# Minibinder design against a Micrococcales type 12 methyltransferase

The target is a protein from Micrococcales annotated as a type 12 methyltransferase, and the sequence here may be a single domain of it. The site is a largely helical surface, edged by loops and rich in acidic side chains.

Target sequence: MAIIADNKDWTWILSKPCPECGFNAQEVTPASVATTIPALLPRWQAALKGPNVEERPNSATWSVLEYSAHVRDVFEVFTTRLELMLSQDNPSFANWDQDQAAVEGGYSQLDPDEVSADLVQNGLDAASAFGAVPLEAWQRRGLRSNGSVFTVVTLSGYFLHDVIHHLHDINA

The starting binder has 67 residues, with an N-terminal loop followed by two helices that face the site.

Starting sequence: QLSRFGYTPREQLERGAVAFVERSAELLEQSKGNPDLLARAIARIEKWERMLLRMAARVRAQELAAQ

Computed backbone of the complex, before any changes:
Amino acid sequence: MAIIADNKDWTWILSKPCPECGFNAQEVTPASVATTIPALLPRWQAALKGPNVEERPNSATWSVLEYSAHVRDVFEVFTTRLELMLSQDNPSFANWDQDQAAVEGGYSQLDPDEVSADLVQNGLDAASAFGAVPLEAWQRRGLRSNGSVFTVVTLSGYFLHDVIHHLHDINA
Amino acid sequence: QLSRFGYTPREQLERGAVAFVERSAELLEQSKGNPDLLARAIARIEKWERMLLRMAARVRAQELAAQ
Repeated sequence: MAIIADNKDWTWILSKPCPECGFNAQEVTPASVATTIPALLPRWQAALKGPNVEERPNSATWSVLEYSAHVRDVFEVFTTRLELMLSQDNPSFANWDQDQAAVEGGYSQLDPDEVSADLVQNGLDAASAFGAVPLEAWQRRGLRSNGSVFTVVTLSGYFLHDVIHHLHDINA
Repeated sequence: QLSRFGYTPREQLERGAVAFVERSAELLEQSKGNPDLLARAIARIEKWERMLLRMAARVRAQELAAQ
């Protein structure tokens, strides 16, 4: 039987603080992403050096390794989306299914040191990309295939919540 | 050893290979007409290829060890 994972659409966090981790995505800007993400990266690195990083705490909860691989890919997905929104007028981008991505990427079988290095590099690249967004571009739009409309600002909030929420999930 | 979603390592690799082809084609299409986007797309595709090849090598080694 496949492991049950949380694949809910999290766009509702753009309208209220997250009840689980307390994060308020409404206060986030591209500039705050640029400062916050690098400050978080050592916490991911430390978590991946801990014991039992390959073990799921229960059938409904990913391991530290799996959450870290997910966040590694979140950094890349959202950097790519940002780049499209800055270069094209109202681009469309596909919905990204995190459970499907975990299977396709073999997350449970990855090397924790390789994941840690890739996560840090992707996080620094994302911070650099979001930090470089000029103020006049903050309201540029993008459309996810499920109908969600983002600006660069609301994309920033949605993206940063995903990263921070998963630190809560791994108790880091 | 089975994946946490019930897929064998070989099945995960097969799905990853299909996803690689599909994602690469999509990214290249989205990057057409923009040299900077295209350069970044190519770099991402090369990275994804290396990741897929490492996964393939791991699966092959596991299968050989089981025989």

All structures and binding effects below are computed, not measured. Each variant is made from, and compared with, the best design so far, called the incumbent. Substitutions are always in the binder.

## 1. Y7D/R44Q

Binder Y7, in the N-terminal loop, rests on target V103. Binder R44, in helix 2, lies against target E76 and T80, hydrogen-bonds to T80 and forms a salt bridge with E83.

In the prediction, Y7D/R44Q looks like a step backward, so the starting design stays. D7 only grazes target V103, and Q44 hydrogen-bonds to target E76 but loses T80 and E83. Either the missing ring or the missing charge could be responsible.

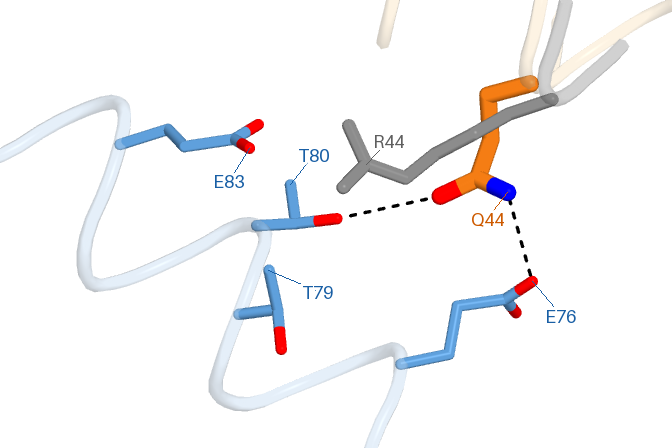
R44Q beside target E76, T79, T80 and E83, with the old side chain in gray, the new one in orange and target residues in blue. The close-ups each come from a single predicted structure, whose polar contacts are dashed; some don't hold up in repeat predictions, and the text doesn't count them.

## 2. F5Y

Binder F5, in the N-terminal loop, sits against target A2.

The F5Y binder is predicted to hold the target more tightly and becomes the incumbent. Y5 hydrogen-bonds to target D99 and leans on D99 and V103, while binder R4 gains a hydrogen bond to the backbone of target A60. The added hydroxyl probably gives the ring a polar anchor.

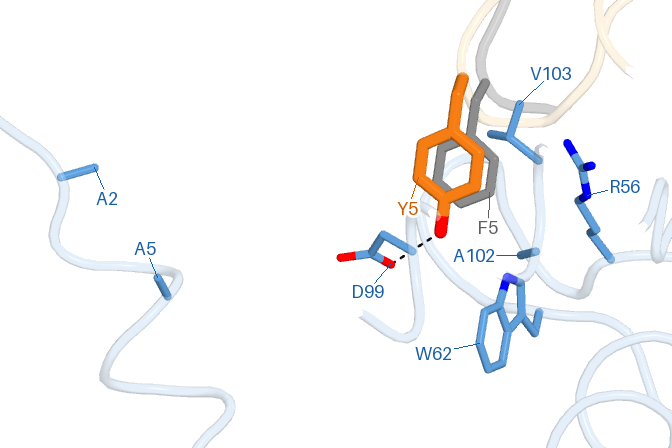
F5Y with target A2, W62, D99, A102 and V103.

## 3. P9G/R44P

Binder P9, in helix 1, touches target Q109. Binder R44 engages target E76, T80 and E83.

Computed affinity for P9G/R44P falls far below the incumbent's, and the variant is dropped. No reliable bound structure emerges. Proline in mid-helix likely distorts the backbone as well as removing the charge, and glycine may loosen helix 1.

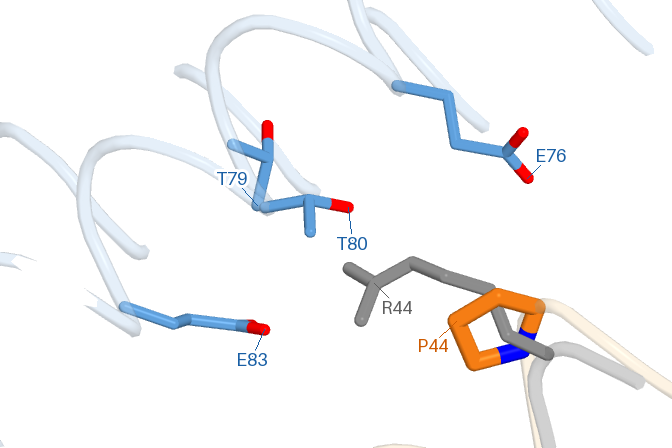
R44P near target E76, T79, T80 and E83, with the variant overlaid on the earlier design's pose.

## 4. P9K

This time binder P9, the neighbor of target Q109, changes alone.

According to the structural model, P9K decreases binding, so proline stays. K9 still lies against target Q109, and binder M51 even gains contact with target R72. The contacts do not explain the loss, though proline's rigidity may matter.

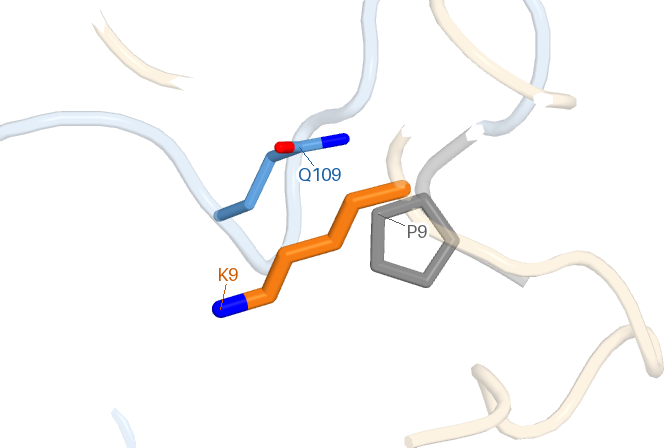
P9K next to target Q109.

## 5. S3D/M51Q

Binder S3, in the N-terminal loop, brushes target R56 and S108. Binder M51, in helix 2, brushes target R72 and D73.

The S3D/M51Q variant is expected to gain affinity, and both substitutions carry forward. The new side chains remain marginal, with D3 near target R56, V103 and S108, and Q51 near target R72 and D118. Binder Y5 adds a hydrogen bond to target W62, while binder R58 loses touch with target D111. Better seating of the loop may help, but neither substitution can be credited alone.

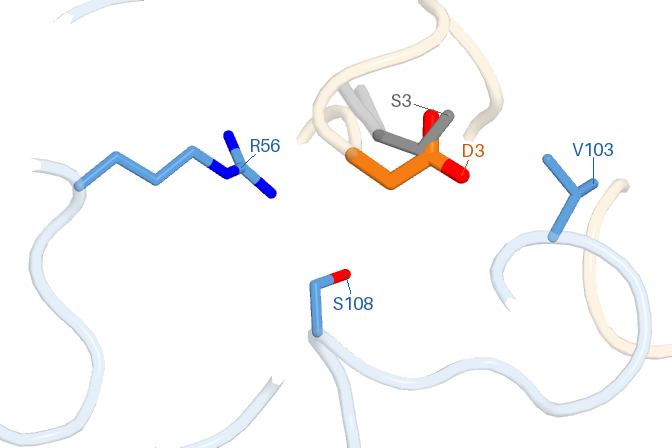
S3D with target R56, V103 and S108.

## 6. D3H/R44E

Binder D3 lightly touches target R56, V103 and S108. Binder R44 holds target E76, T80 and E83.

As modelled, D3H/R44E looks like a large step backward and is discarded. Its placement on the target is uncertain. A glutamate facing target E76 and E83 would probably be repelled, although H3 may also contribute.

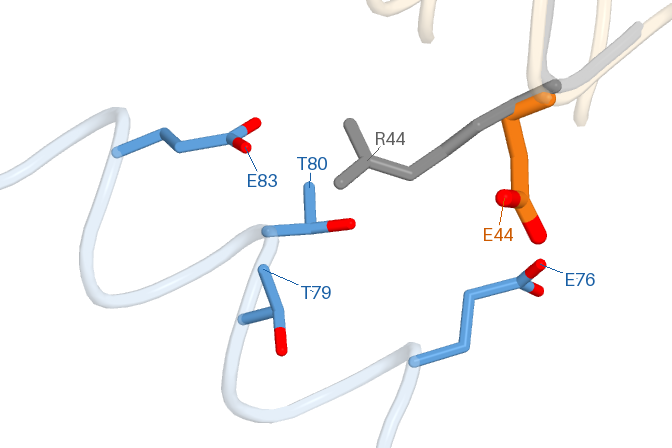
R44E near target E76, T79, T80 and E83, with the variant overlaid on the earlier design's pose.

## 7. Y5W/E26K/R40Q/R58Q

Binder Y5 hydrogen-bonds to target W62 and D99, and binder E26, in helix 1, skims target A94. In helix 2, binder R40 pairs with target E83, while binder R58 reaches the target's Q109 backbone, L110 and E114.

This variant is predicted to bind far more loosely and is rejected. W5 still lies on target D99 and V103 but without hydrogen bonds, and K26 finds no stable partner. Q40 and Q58 both lose their salt bridges. Stripping these polar links from an acidic site plausibly explains the drop.

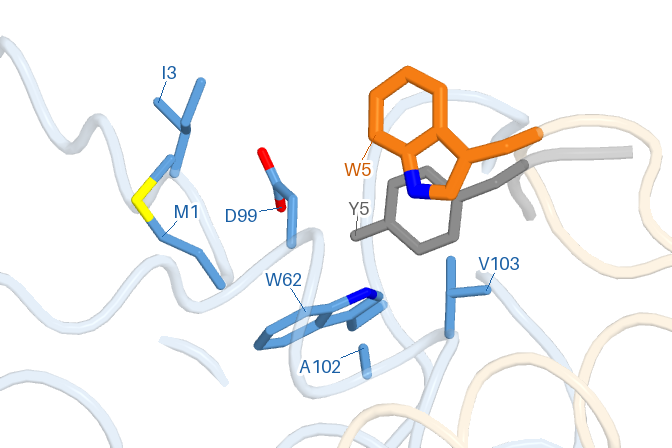
Y5W with target I3, W62, D99, A102 and V103.

## 8. Y5L/K47H

Besides its hydrogen bonds, binder Y5 nestles against target D99, A102 and V103. Binder K47, in helix 2, forms a salt bridge with target E76 and a hydrogen bond with N122.

Predicted affinity for Y5L/K47H is lower, and the incumbent stands. L5 only grazes target D99 and V103, and H47 only grazes target E76 and D118. Leucine has no hydroxyl, and histidine is shorter than lysine and mostly neutral, so either could account for the loss.

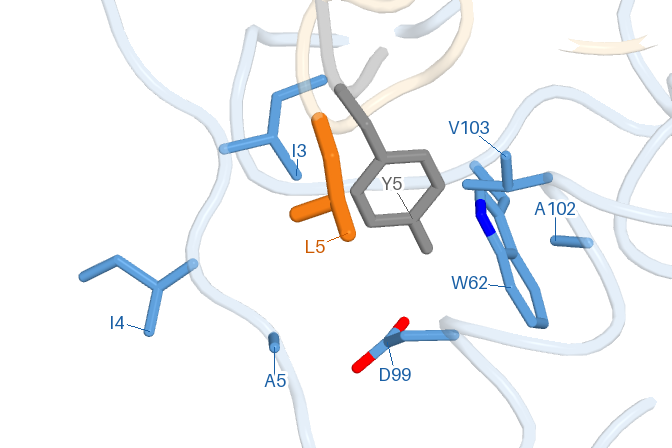
Y5L with target W62, D99, A102 and V103.

## 9. Y5K/Q12M/R44H/R58S

Binder Y5 bonds to target W62 and D99, and binder Q12, in helix 1, rests on target G106. Binder R44 and R58 form salt bridges with target E83 and E114, respectively.

In the model, this set greatly decreases binding, and none of it is kept. The binder shifts on the target. K5 and S58 have no lasting contacts, H44 bonds to target E76 but gives up T80 and E83, and M12 settles on target V103 and Q109. The lost anchors probably outweigh any benefit from methionine.

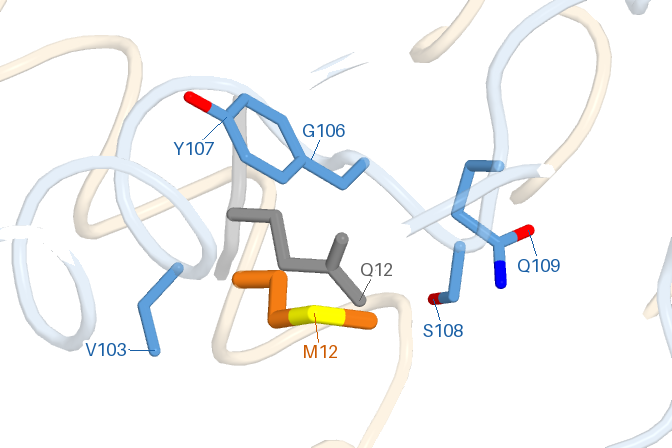
Q12M with target V103, G106 and Q109.

## 10. D3S/Y5F/N34D/Q51N

Binder Y5 bonds to target W62 and D99. The other three binder residues are peripheral: D3 is near target R56, N34 in the loop between the helices is near target S87, and Q51 is near target R72 and D118.

The variant is expected to lose affinity and is set aside. F5 lies against target I3, A5 and D99 without hydrogen bonds, and the other new residues stay peripheral. This fits the earlier preference for tyrosine over phenylalanine, though the hydroxyl is not isolated here.

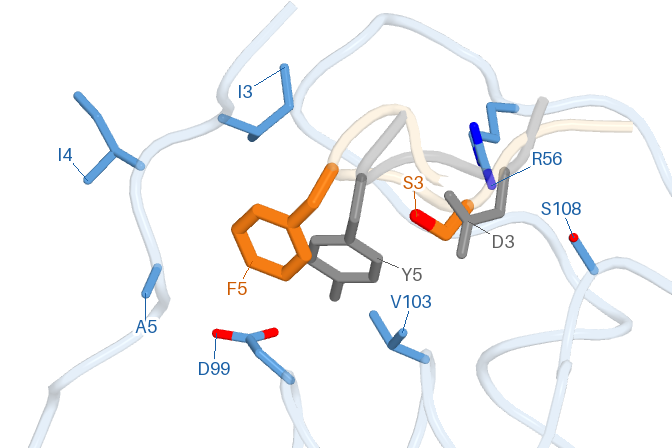
Y5F and D3S with target I3, A5, R56, D99, V103 and S108.

## 11. A19M/R44E

Binder A19, in helix 1, sits against target E104. Binder R44 contacts target E76, T80 and E83.

Computationally, A19M/R44E looks like a major setback, and the incumbent remains. The model cannot place it with confidence. Charge reversal is again a likely cause, so little can be concluded about M19.

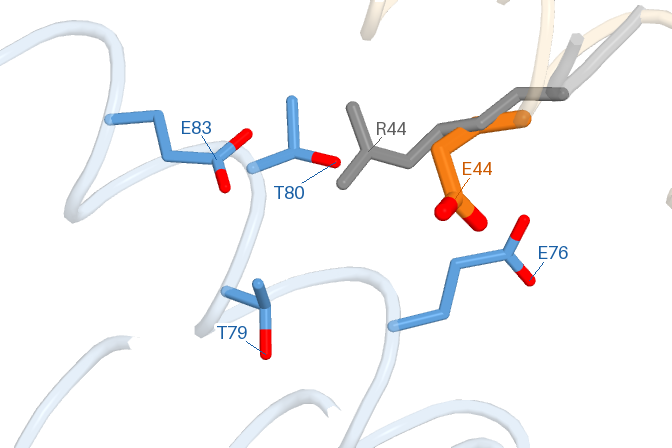
R44E with target E76, T79, T80 and E83.

## 12. L2W/R4P/Q12M/M55L

Binder L2 skims target R56. Binder R4 touches target R56, bonds to the A60 backbone and pairs with D99. Binder Q12 rests on target G106, and binder M55, in helix 2, on target G105.

This variant is predicted to bind more tightly and becomes the incumbent with all four substitutions. W2 has no persistent partner, and P4 only brushes the target's N-terminus. M12 spreads across target V103, G106 and Q109, and L55 covers target G106. Binder R23 also gains a salt bridge with target E76. Nonpolar packing around the target's glycines may drive the gain, but no substitution is tested alone.

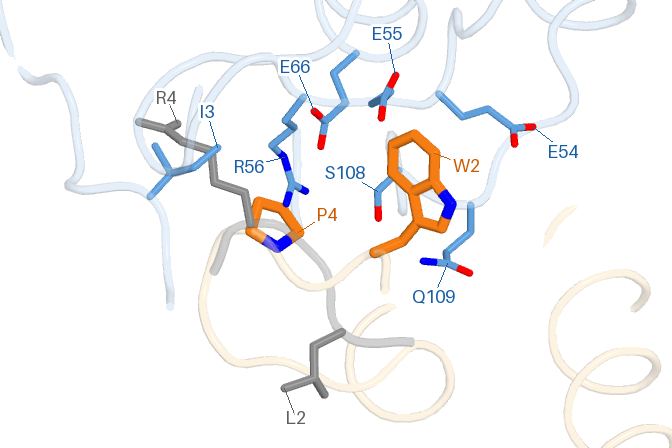
R4P and L2W with target I3, E54, R56, S108 and Q109.

## 13. P9Y/Q51Y

Binder P9 touches target Q109, and binder Q51 lies at the edge of contact with target R72 and D118.

Modelled affinity for P9Y/Q51Y drops sharply, so neither substitution is retained. There is no dependable complex to inspect. The rings may crowd the interface, or helix 1 may again miss its proline.

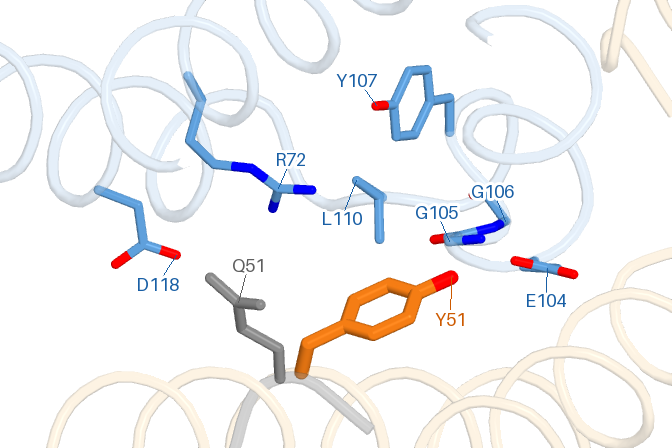
Q51Y near target R72, G105, G106, L110 and D118, with the variant overlaid on the earlier design's pose.

## 14. Y5N/R44K

Binder Y5 lies against target I3, D99, A102 and V103 and bonds to W62 and D99. Binder R44 engages target E76, T80 and E83.

According to the model, Y5N/R44K leaves binding about the same, and the incumbent is kept. N5 merely brushes target R56, while K44 retains only the salt bridge to target E83. Positive charge may be the main need at position 44. The contacts do not explain why losing tyrosine is tolerated, but evidently it is not indispensable.

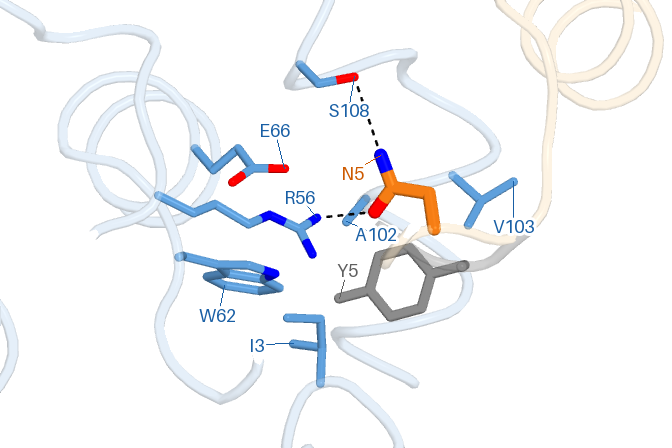
Y5N with target I3, R56, W62, A102 and V103.

## 15. R44E

Here binder R44 changes alone, at its place between target E76, T80 and E83.

The R44E variant is expected to lose a great deal of affinity, so arginine stays. E44 still hydrogen-bonds to target T80, but it loses the E83 salt bridge and sits close to the like charge of E76. Binder R23 and W48 also lose their bonds to target E76. Repulsion probably unsettles this whole network, and it could account for the earlier R44E results too.

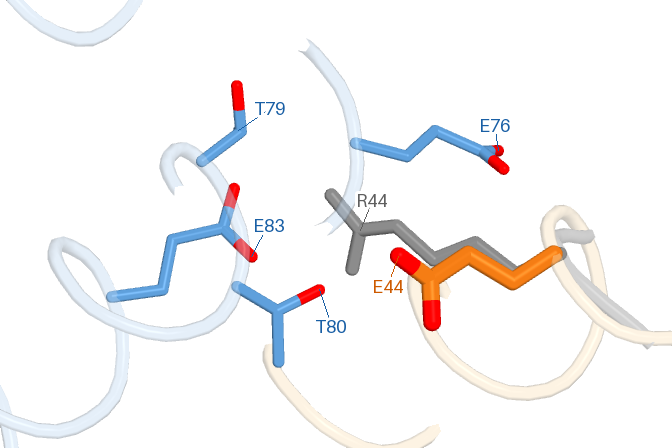
R44E among target E76, T79, T80 and E83.

## 16. Y5F/Q30M/Q51S/L55F

Binder Y5 bonds to target W62 and D99. Binder Q30, in helix 1, rests on target L84 and makes a backbone hydrogen bond with Q88. Binder Q51 skims target R72 and D118, and binder L55 covers target G106.

In the prediction, this variant looks like a big step backward and is not adopted. F5 moves to target M1, M30 preserves the old contacts, and S51 only grazes target D118. F55 spans target G105, G106 and Q109. The lost hydroxyl and extra bulk at position 55 are possible causes, but the contacts do not settle it.

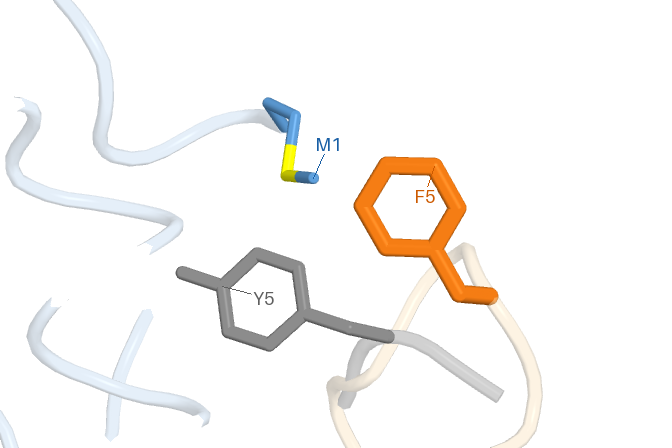
Y5F near target M1, with the old binder overlaid on the new pose.

## The resulting design

The best design is variant 12, which carries L2W/S3D/R4P/F5Y/Q12M/M51Q/M55L relative to the start. It is predicted to bind far better than the starting design, with a confidently modelled interface.

Final sequence: QWDPYGYTPREMLERGAVAFVERSAELLEQSKGNPDLLARAIARIEKWERQLLRLAARVRAQELAAQ

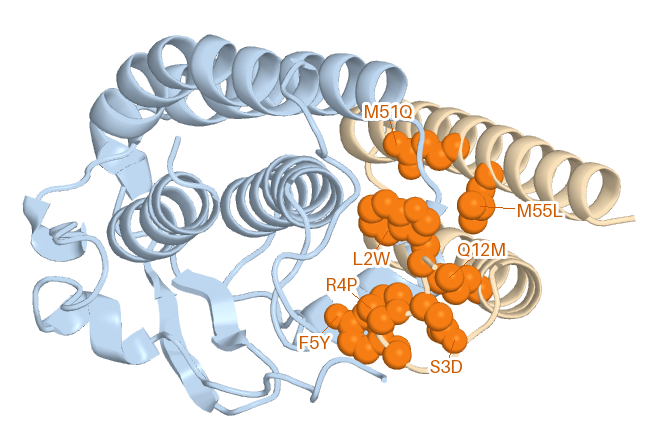
The whole final complex, with the target in pale blue, the binder in pale orange and side chains that differ from the start as orange spheres.

## What this target wants

The predictions favor positive charge along binder helix 2, facing the target's acidic side chains. The clearest case is binder position 44, opposite target E76, T80 and E83, where arginine is favored and lysine appears tolerated. Binder R40 pairs with target E83, binder R23 and K47 with target E76, and binder R54 with target E114 and D118. Binder W48 bonds to target E76 and binder R58 to the target's Q109 backbone. These supporting positions are not tested singly.

Around target V103, G106 and Q109, the predictions favor nonpolar packing from binder Y7, P9, M12 and L55, though only P9 is tested alone. At binder position 5, tyrosine is preferred to phenylalanine, probably for its hydrogen bonding to target D99 and W62, yet a variant with asparagine holds level. At the other end of the site, binder Q30 and L37 cover target L84 and S87.

Above all, the predictions argue against an acidic residue at binder position 44. They also disfavor replacing binder P9 and, less conclusively, trading the basic residues of helix 2 for neutral ones or adding aromatic bulk at binder positions 51 and 55.